The target is the iron superoxide dismutase of Cupriavidus metallidurans: MLYEMKPLGCEPAKLTGLSEKLIFSHYENNYGGAVKRLNAITATLAELDMATAPVFTLNGLKREELIATNSMILHEVYFDSLGDGGSLDGALKTAIERDFGSVERWQAEFTAMGKALGGGSGWVLLTYSPRDGRLVNQWASDHAHTLAGGTPVLALDMYEHSYHMDYGAKAAAYVDAFMQNIHWQRAATRFAAAVRD

The starting design is an 87-residue minibinder with three helices: MSREEEARRKIREMARLLERIERVFEEDAARDPGVDREIGMAVIELARRLVAEAEAGEKDLDEIREVLRFVEFLLDKMRRFFRERRR

The site has two ends. At one, target Phe56 and its neighbors form a largely nonpolar patch, covered by binder Phe25, Ile39, Val43 and the later turns of helix 3. At the other, target Asn30, His143, Tyr159, Glu160 and His161 meet polar side chains from binder positions 60 to 66. All structures and binding effects described here are computed, and none has been tested by experiment.

Each mutant is built on the working design, the best binder so far, which is initially the starting sequence.

The first mutant changes glycine 40 to alanine and arginine 48 to isoleucine, both in helix 2. Computed binding goes down sharply, and no reliable bound arrangement emerges. Binder Gly40 had grazed target Pro54, Phe56 and Thr57, while Arg48 had no stable contact. An added methyl group may crowd the patch, though the substitutions are not tested separately.

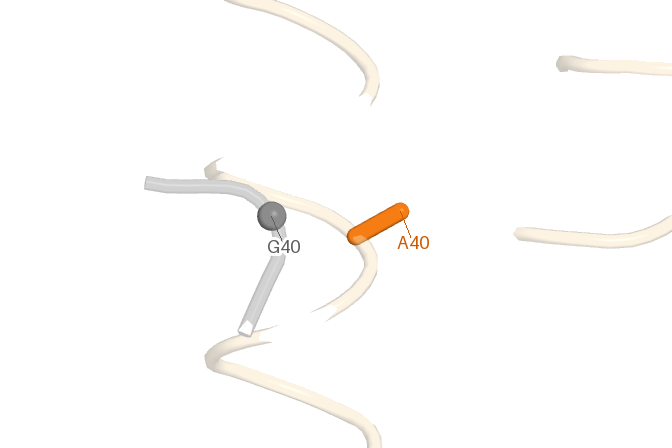
Glycine 40 to alanine, with the old binder overlaid on the new pose, old side chain gray and new orange; target residues, blue in other close-ups, are too distant to draw. These views use one predicted model apiece and draw its polar contacts as dashes; the discussion ignores those that don't recur across predictions.

Changing valine 35 to methionine and valine 43 to histidine gives a mutant that ranks far lower and cannot be placed convincingly on the target. The binder's loop residue Val35 only brushed target Pro54, but its Val43 sat against target Phe56, Thr57, Gly60 and Leu61. A larger, polar histidine plausibly fits that surface poorly.

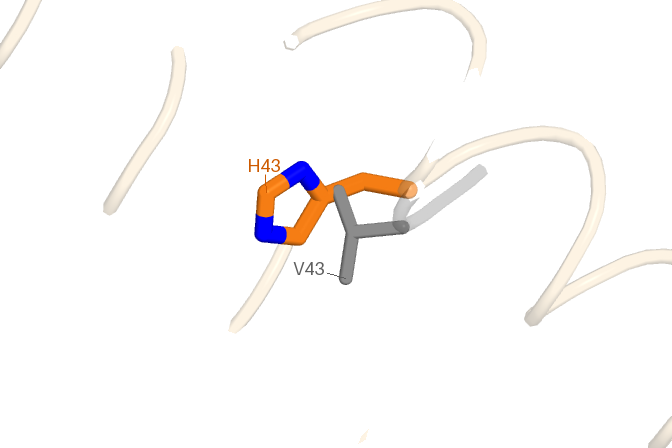
Valine 43 to histidine, with the old binder overlaid on the new pose and no target residue in drawing range.

Next come arginine 20 to glutamate, arginine 49 to threonine and arginine 69 to glutamate. Computed binding is essentially unchanged. Binder positions 20 and 49 had little or no contact. Glu69 removes a positive charge beside target Arg63, but hardly reaches that residue and forms no salt bridge.

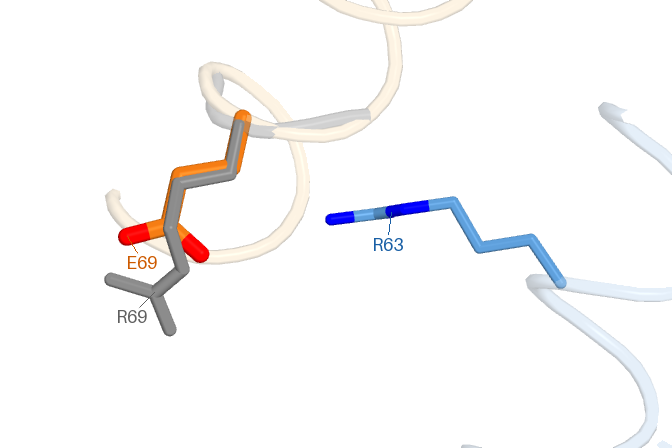
Arginine 69 to glutamate, beside target Arg63.

With isoleucine 39 to glycine, valine 43 to proline and arginine 69 to alanine, the binder is predicted to bind much more tightly. Gly39 gives up packing against target Leu48, Ala53 and Pro54 but keeps the backbone hydrogen bond to target Thr57. Pro43 still covers target Phe56, Thr57 and Leu61, and Ala69 removes the like charge near target Arg63. Binder Asp36 gains a hydrogen bond to target Thr52, so compact residues may let helix 2 and the preceding loop settle better. All three substitutions enter the working design, their separate contributions unknown.

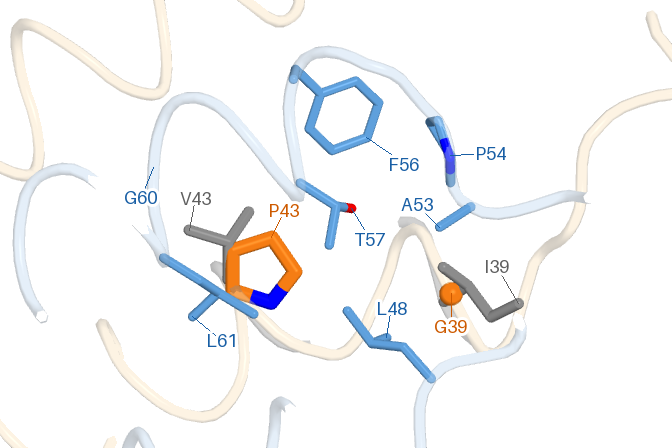
Isoleucine 39 to glycine and valine 43 to proline, with target Leu48, Ala53, Pro54, Phe56, Thr57 and Leu61.

A mutant combining glutamate 45 to arginine, leucine 50 to tyrosine and glutamate 63 to glutamine ranks level with the working design and is not kept. Binder Arg45 makes no lasting contact, Tyr50 lies against target Arg37 as leucine did, and Gln63 hydrogen-bonds to the backbone of target Asn29. Meanwhile, binder Leu46 loses its packing on target Ile41 and Glu64.

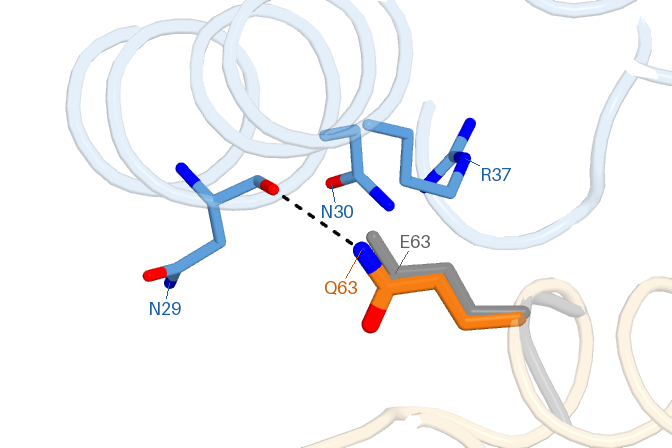
Glutamate 63 to glutamine, with target Asn29, Asn30 and Arg37.

Glycine 39 to tyrosine with arginine 65 to tyrosine underperforms badly in silico. Tyr39 adds contacts with target Glu47, Leu48, Asp49 and Ala53, but binder Asp36 leaves target Thr52, and position 65 loses its salt bridge to target Glu160. The new contacts apparently do not repay those disturbed.

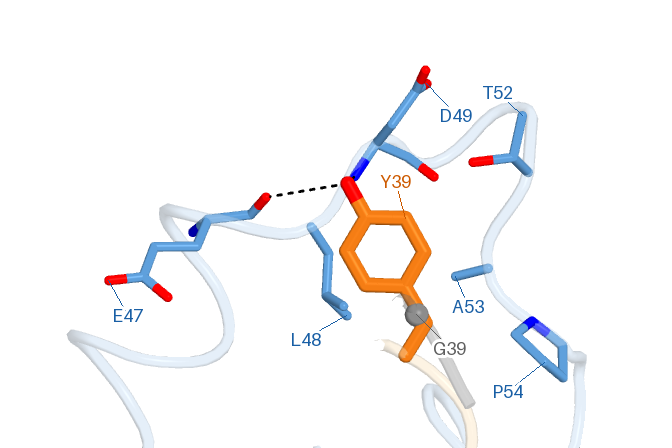
Glycine 39 to tyrosine, with target Glu47, Leu48, Asp49, Thr52 and Ala53.

The next mutant carries leucine 46 to tyrosine, leucine 50 to glutamine and aspartate 60 to histidine. It is probably less likely to bind, by the model. Tyr46 extends its packing to target Ala40 and Leu61, and Gln50 stays against target Arg37. In the binder's loop, His60 loses the hydrogen bond to target Asn30, one possible cost.

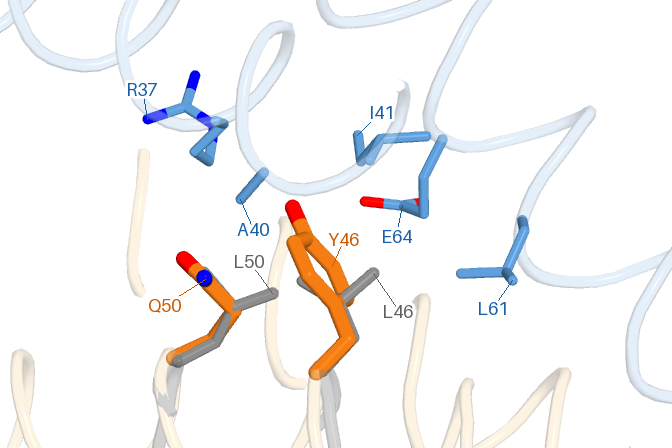
Leucine 46 to tyrosine and leucine 50 to glutamine, with target Arg37, Ala40, Ile41, Leu61 and Glu64.

Leucine 50 to tyrosine and glutamate 63 to glutamine now return without the substitution at 45. Computed binding goes up slightly, and both join the working design. Tyr50 rests on target Arg37, a common pairing for an aromatic ring, and Gln63 bonds to the backbone of target Asn29. Binder Glu66 gains a salt bridge to the same arginine. These contacts also appeared with Arg45, so they do not explain the small difference between the two mutants.

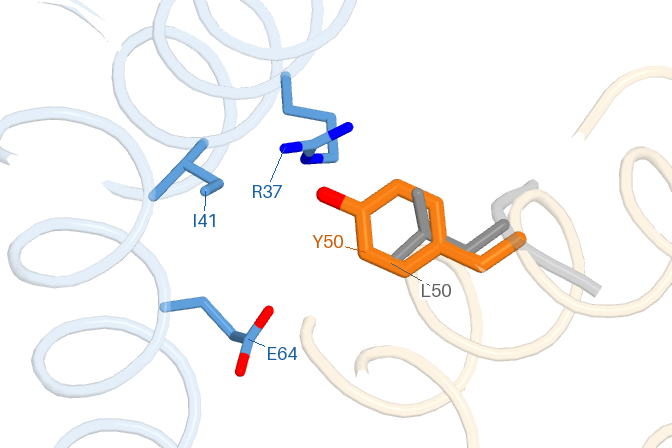
Leucine 50 to tyrosine, with target Arg37, Ile41 and Glu64.

After arginine 3 to tyrosine, phenylalanine 73 to aspartate and lysine 77 to serine, the binder is predicted to bind more weakly. Tyr3 loses the salt bridge to target Glu160. Asp73 forms one with target Arg63 but no longer covers target Asn59 and Gly60, and Ser77 also lets go of that asparagine. Shorter side chains seem to surrender useful packing along helix 3.

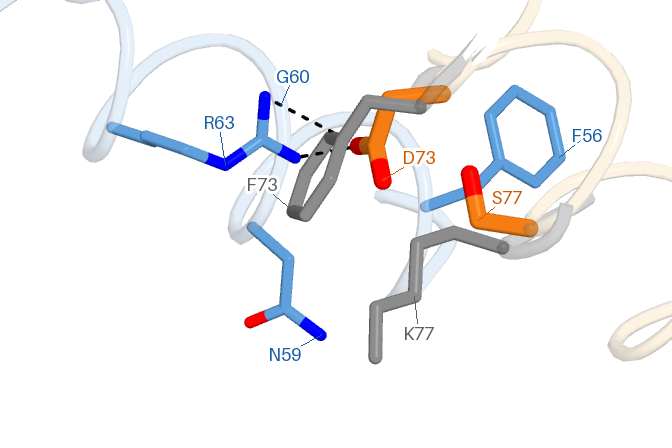
Phenylalanine 73 to aspartate and lysine 77 to serine, with target Phe56, Asn59, Gly60 and Arg63.

Phenylalanine 25 to methionine with aspartate 60 to threonine ranks far lower. Met25 scarcely reaches target Phe56, where the ring had packed. Thr60 keeps the hydrogen bond to target Asn30, yet binder Asp62 loses contacts with target Tyr159 and Glu160, and binder Glu66 its bond to target His143. Either end of the interface could be responsible.

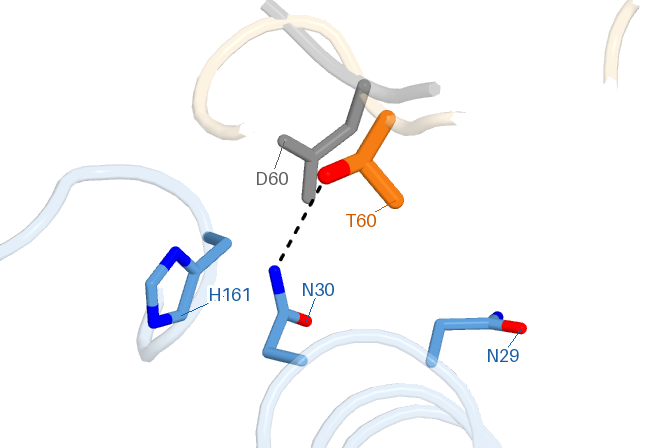
Aspartate 60 to threonine, with target Asn29, Asn30 and His161.

In helix 3, valine 67 to glycine and lysine 77 to glutamate make a mutant that outperforms the working design in silico and replaces it. Glu77 keeps the packing on target Phe56 and Asn59 and adds a hydrogen bond to the latter, whose amide suits a carboxylate. Binder Leu74 also settles onto target Phe56. Position 67 has no stable target contact before or after, but an indirect contribution remains possible.

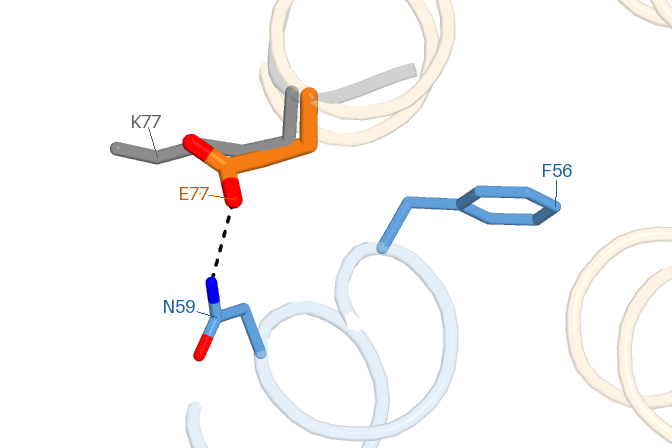
Lysine 77 to glutamate, with target Phe56 and Asn59.

Glycine 39 to alanine with arginine 80 to alanine leaves computed binding about where it was, and neither is retained. Ala39 keeps the backbone bond to target Thr57 and touches target Ala53, while Arg80 had only skimmed target Asn59. There appears to be room for a methyl group at 39.

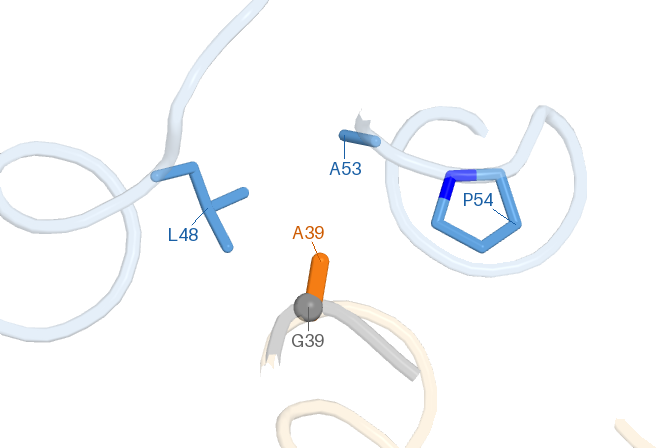
Glycine 39 to alanine, with target Leu48, Ala53 and Pro54.

Tyrosine 50 to aspartate and aspartate 62 to tryptophan make the design less likely to bind, by the model. Asp50 gains a salt bridge to target Arg37. Trp62 lies against target Gly120, Ser121 and Tyr159, but forfeits the hydrogen bonds to target Glu160 and His161, and binder Arg65 loses its salt bridge. Bulk seems a poor replacement for that polar network.

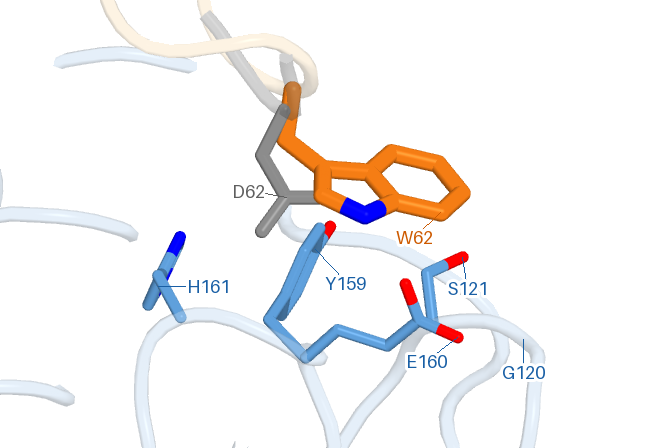
Aspartate 62 to tryptophan, with target Gly120, Ser121, Tyr159, Glu160 and His161.

The mutant with aspartate 28 to asparagine and alanine 69 to arginine ranks about the same and is set aside. Binder position 28 has no regular partner on the target, and Arg69 restores the like charge beside target Arg63. That repulsion appears cheap, suggesting that the earlier large gain owed more to positions 39 and 43.

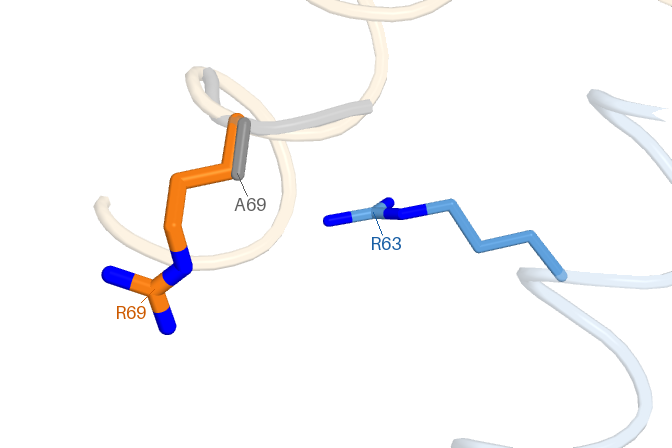
Alanine 69 to arginine, beside target Arg63.

With glutamine 63 to asparagine, phenylalanine 73 to glutamate and methionine 78 to asparagine, computed binding goes down steeply. Asn63 keeps the bond to the backbone of target Asn29. Glu73 trades packing on target Asn59 and Gly60 for a salt bridge to target Arg63, and Asn78 puts a polar amide against target Phe56. Lost nonpolar coverage is a plausible cause.

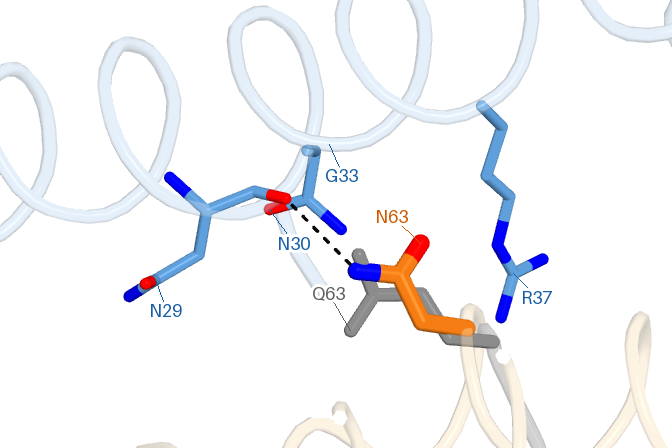
Glutamine 63 to asparagine, with target Asn29, Asn30, Gly33 and Arg37.

Arginine 12 to alanine, arginine 49 to threonine and glutamate 72 to lysine together roughly match the working design in silico and are not adopted. Of these binder residues only Arg49 touched the target, lightly, at Ala40 and Thr44, so there is little contact to lose.

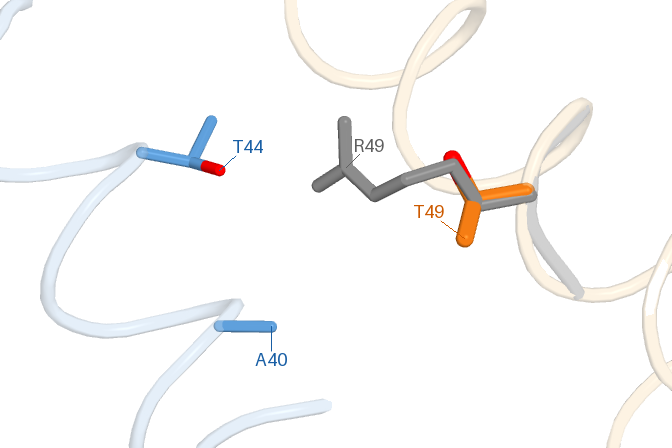
Arginine 49 to threonine, with target Ala40 and Thr44.

A mutant bearing aspartate 60 to tyrosine and aspartate 62 to histidine is predicted to bind far more weakly. Both new residues make hydrogen bonds, Tyr60 to target Ser25 and Asn29, and His62 to target Asn30 and His161. However, position 62 releases target Tyr159 and the Glu160 backbone, and binder Glu66 loses target His143. The particular geometry of the short aspartates may matter more than hydrogen bonding in general.

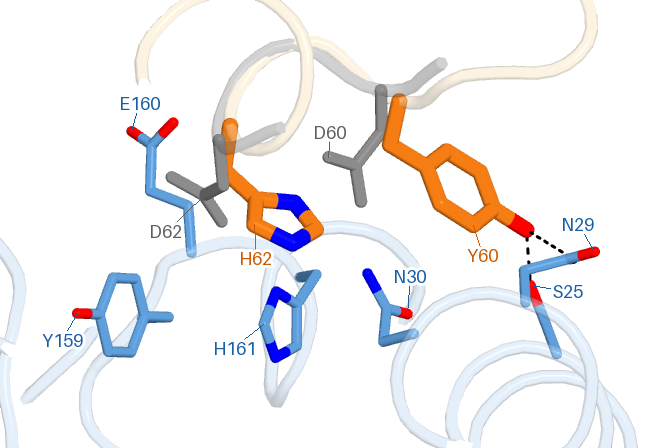
Aspartate 62 to histidine and aspartate 60 to tyrosine, with target Ser25, Asn29, Asn30, Tyr159, Glu160 and His161.

Changing phenylalanine 70 to tyrosine, phenylalanine 73 to glutamate and phenylalanine 81 to methionine gives a mutant that ranks lower. Tyr70 and Met81 keep their predecessors' partners. Glu73 retains only target Arg63, and binder Glu77 abandons target Asn59 for a salt bridge with that arginine. This points to position 73 without isolating it.

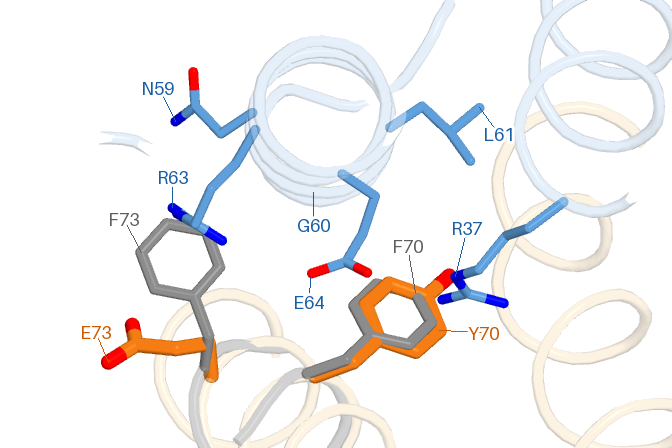
Phenylalanine 70 to tyrosine and phenylalanine 73 to glutamate, with target Asn59, Gly60, Arg63 and Glu64.

The best design overall is the working design completed by valine 67 to glycine and lysine 77 to glutamate, which also carries Gly39, Pro43, Tyr50, Gln63 and Ala69. It ranks far higher than the start, and its interface is predicted with confidence.

Its sequence is: MSREEEARRKIREMARLLERIERVFEEDAARDPGVDREGGMAPIELARRYVAEAEAGEKDLDQIREGLAFVEFLLDEMRRFFRERRR

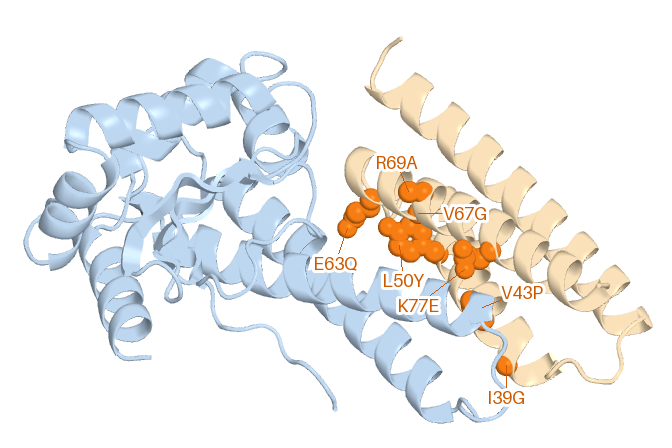
The final complex, target pale blue and binder pale orange, with side chains that differ from the start as orange spheres.

Around target Phe56, the predictions favor a nonpolar cover from binder Phe25, Leu74, Met78 and Phe81, with compact residues in helix 2: glycine or alanine at 39, glycine at 40 and proline at 43. Nearby, they favor phenylalanine at 73 across target Asn59, Gly60 and Arg63, and glutamate at 77 bonding to that asparagine. Every mutant with an acid at 73 ranks lower, even when it gains a salt bridge.

At the polar end, they favor binder Asp60 facing target Asn30, Asp62 bonding to target Glu160 and His161, Arg3 and Arg65 pairing with target Glu160, and Glu66 reaching target His143. Binder Tyr50 and Gln63 together add a slight predicted benefit, while positions 49 and 69 appear tolerant. Because substitutions come in groups, these preferences are inferences. They argue against bulk at binder positions 39 and 43, against replacing either aspartate at 60 or 62, and against exchanging broad packing for a charge pair.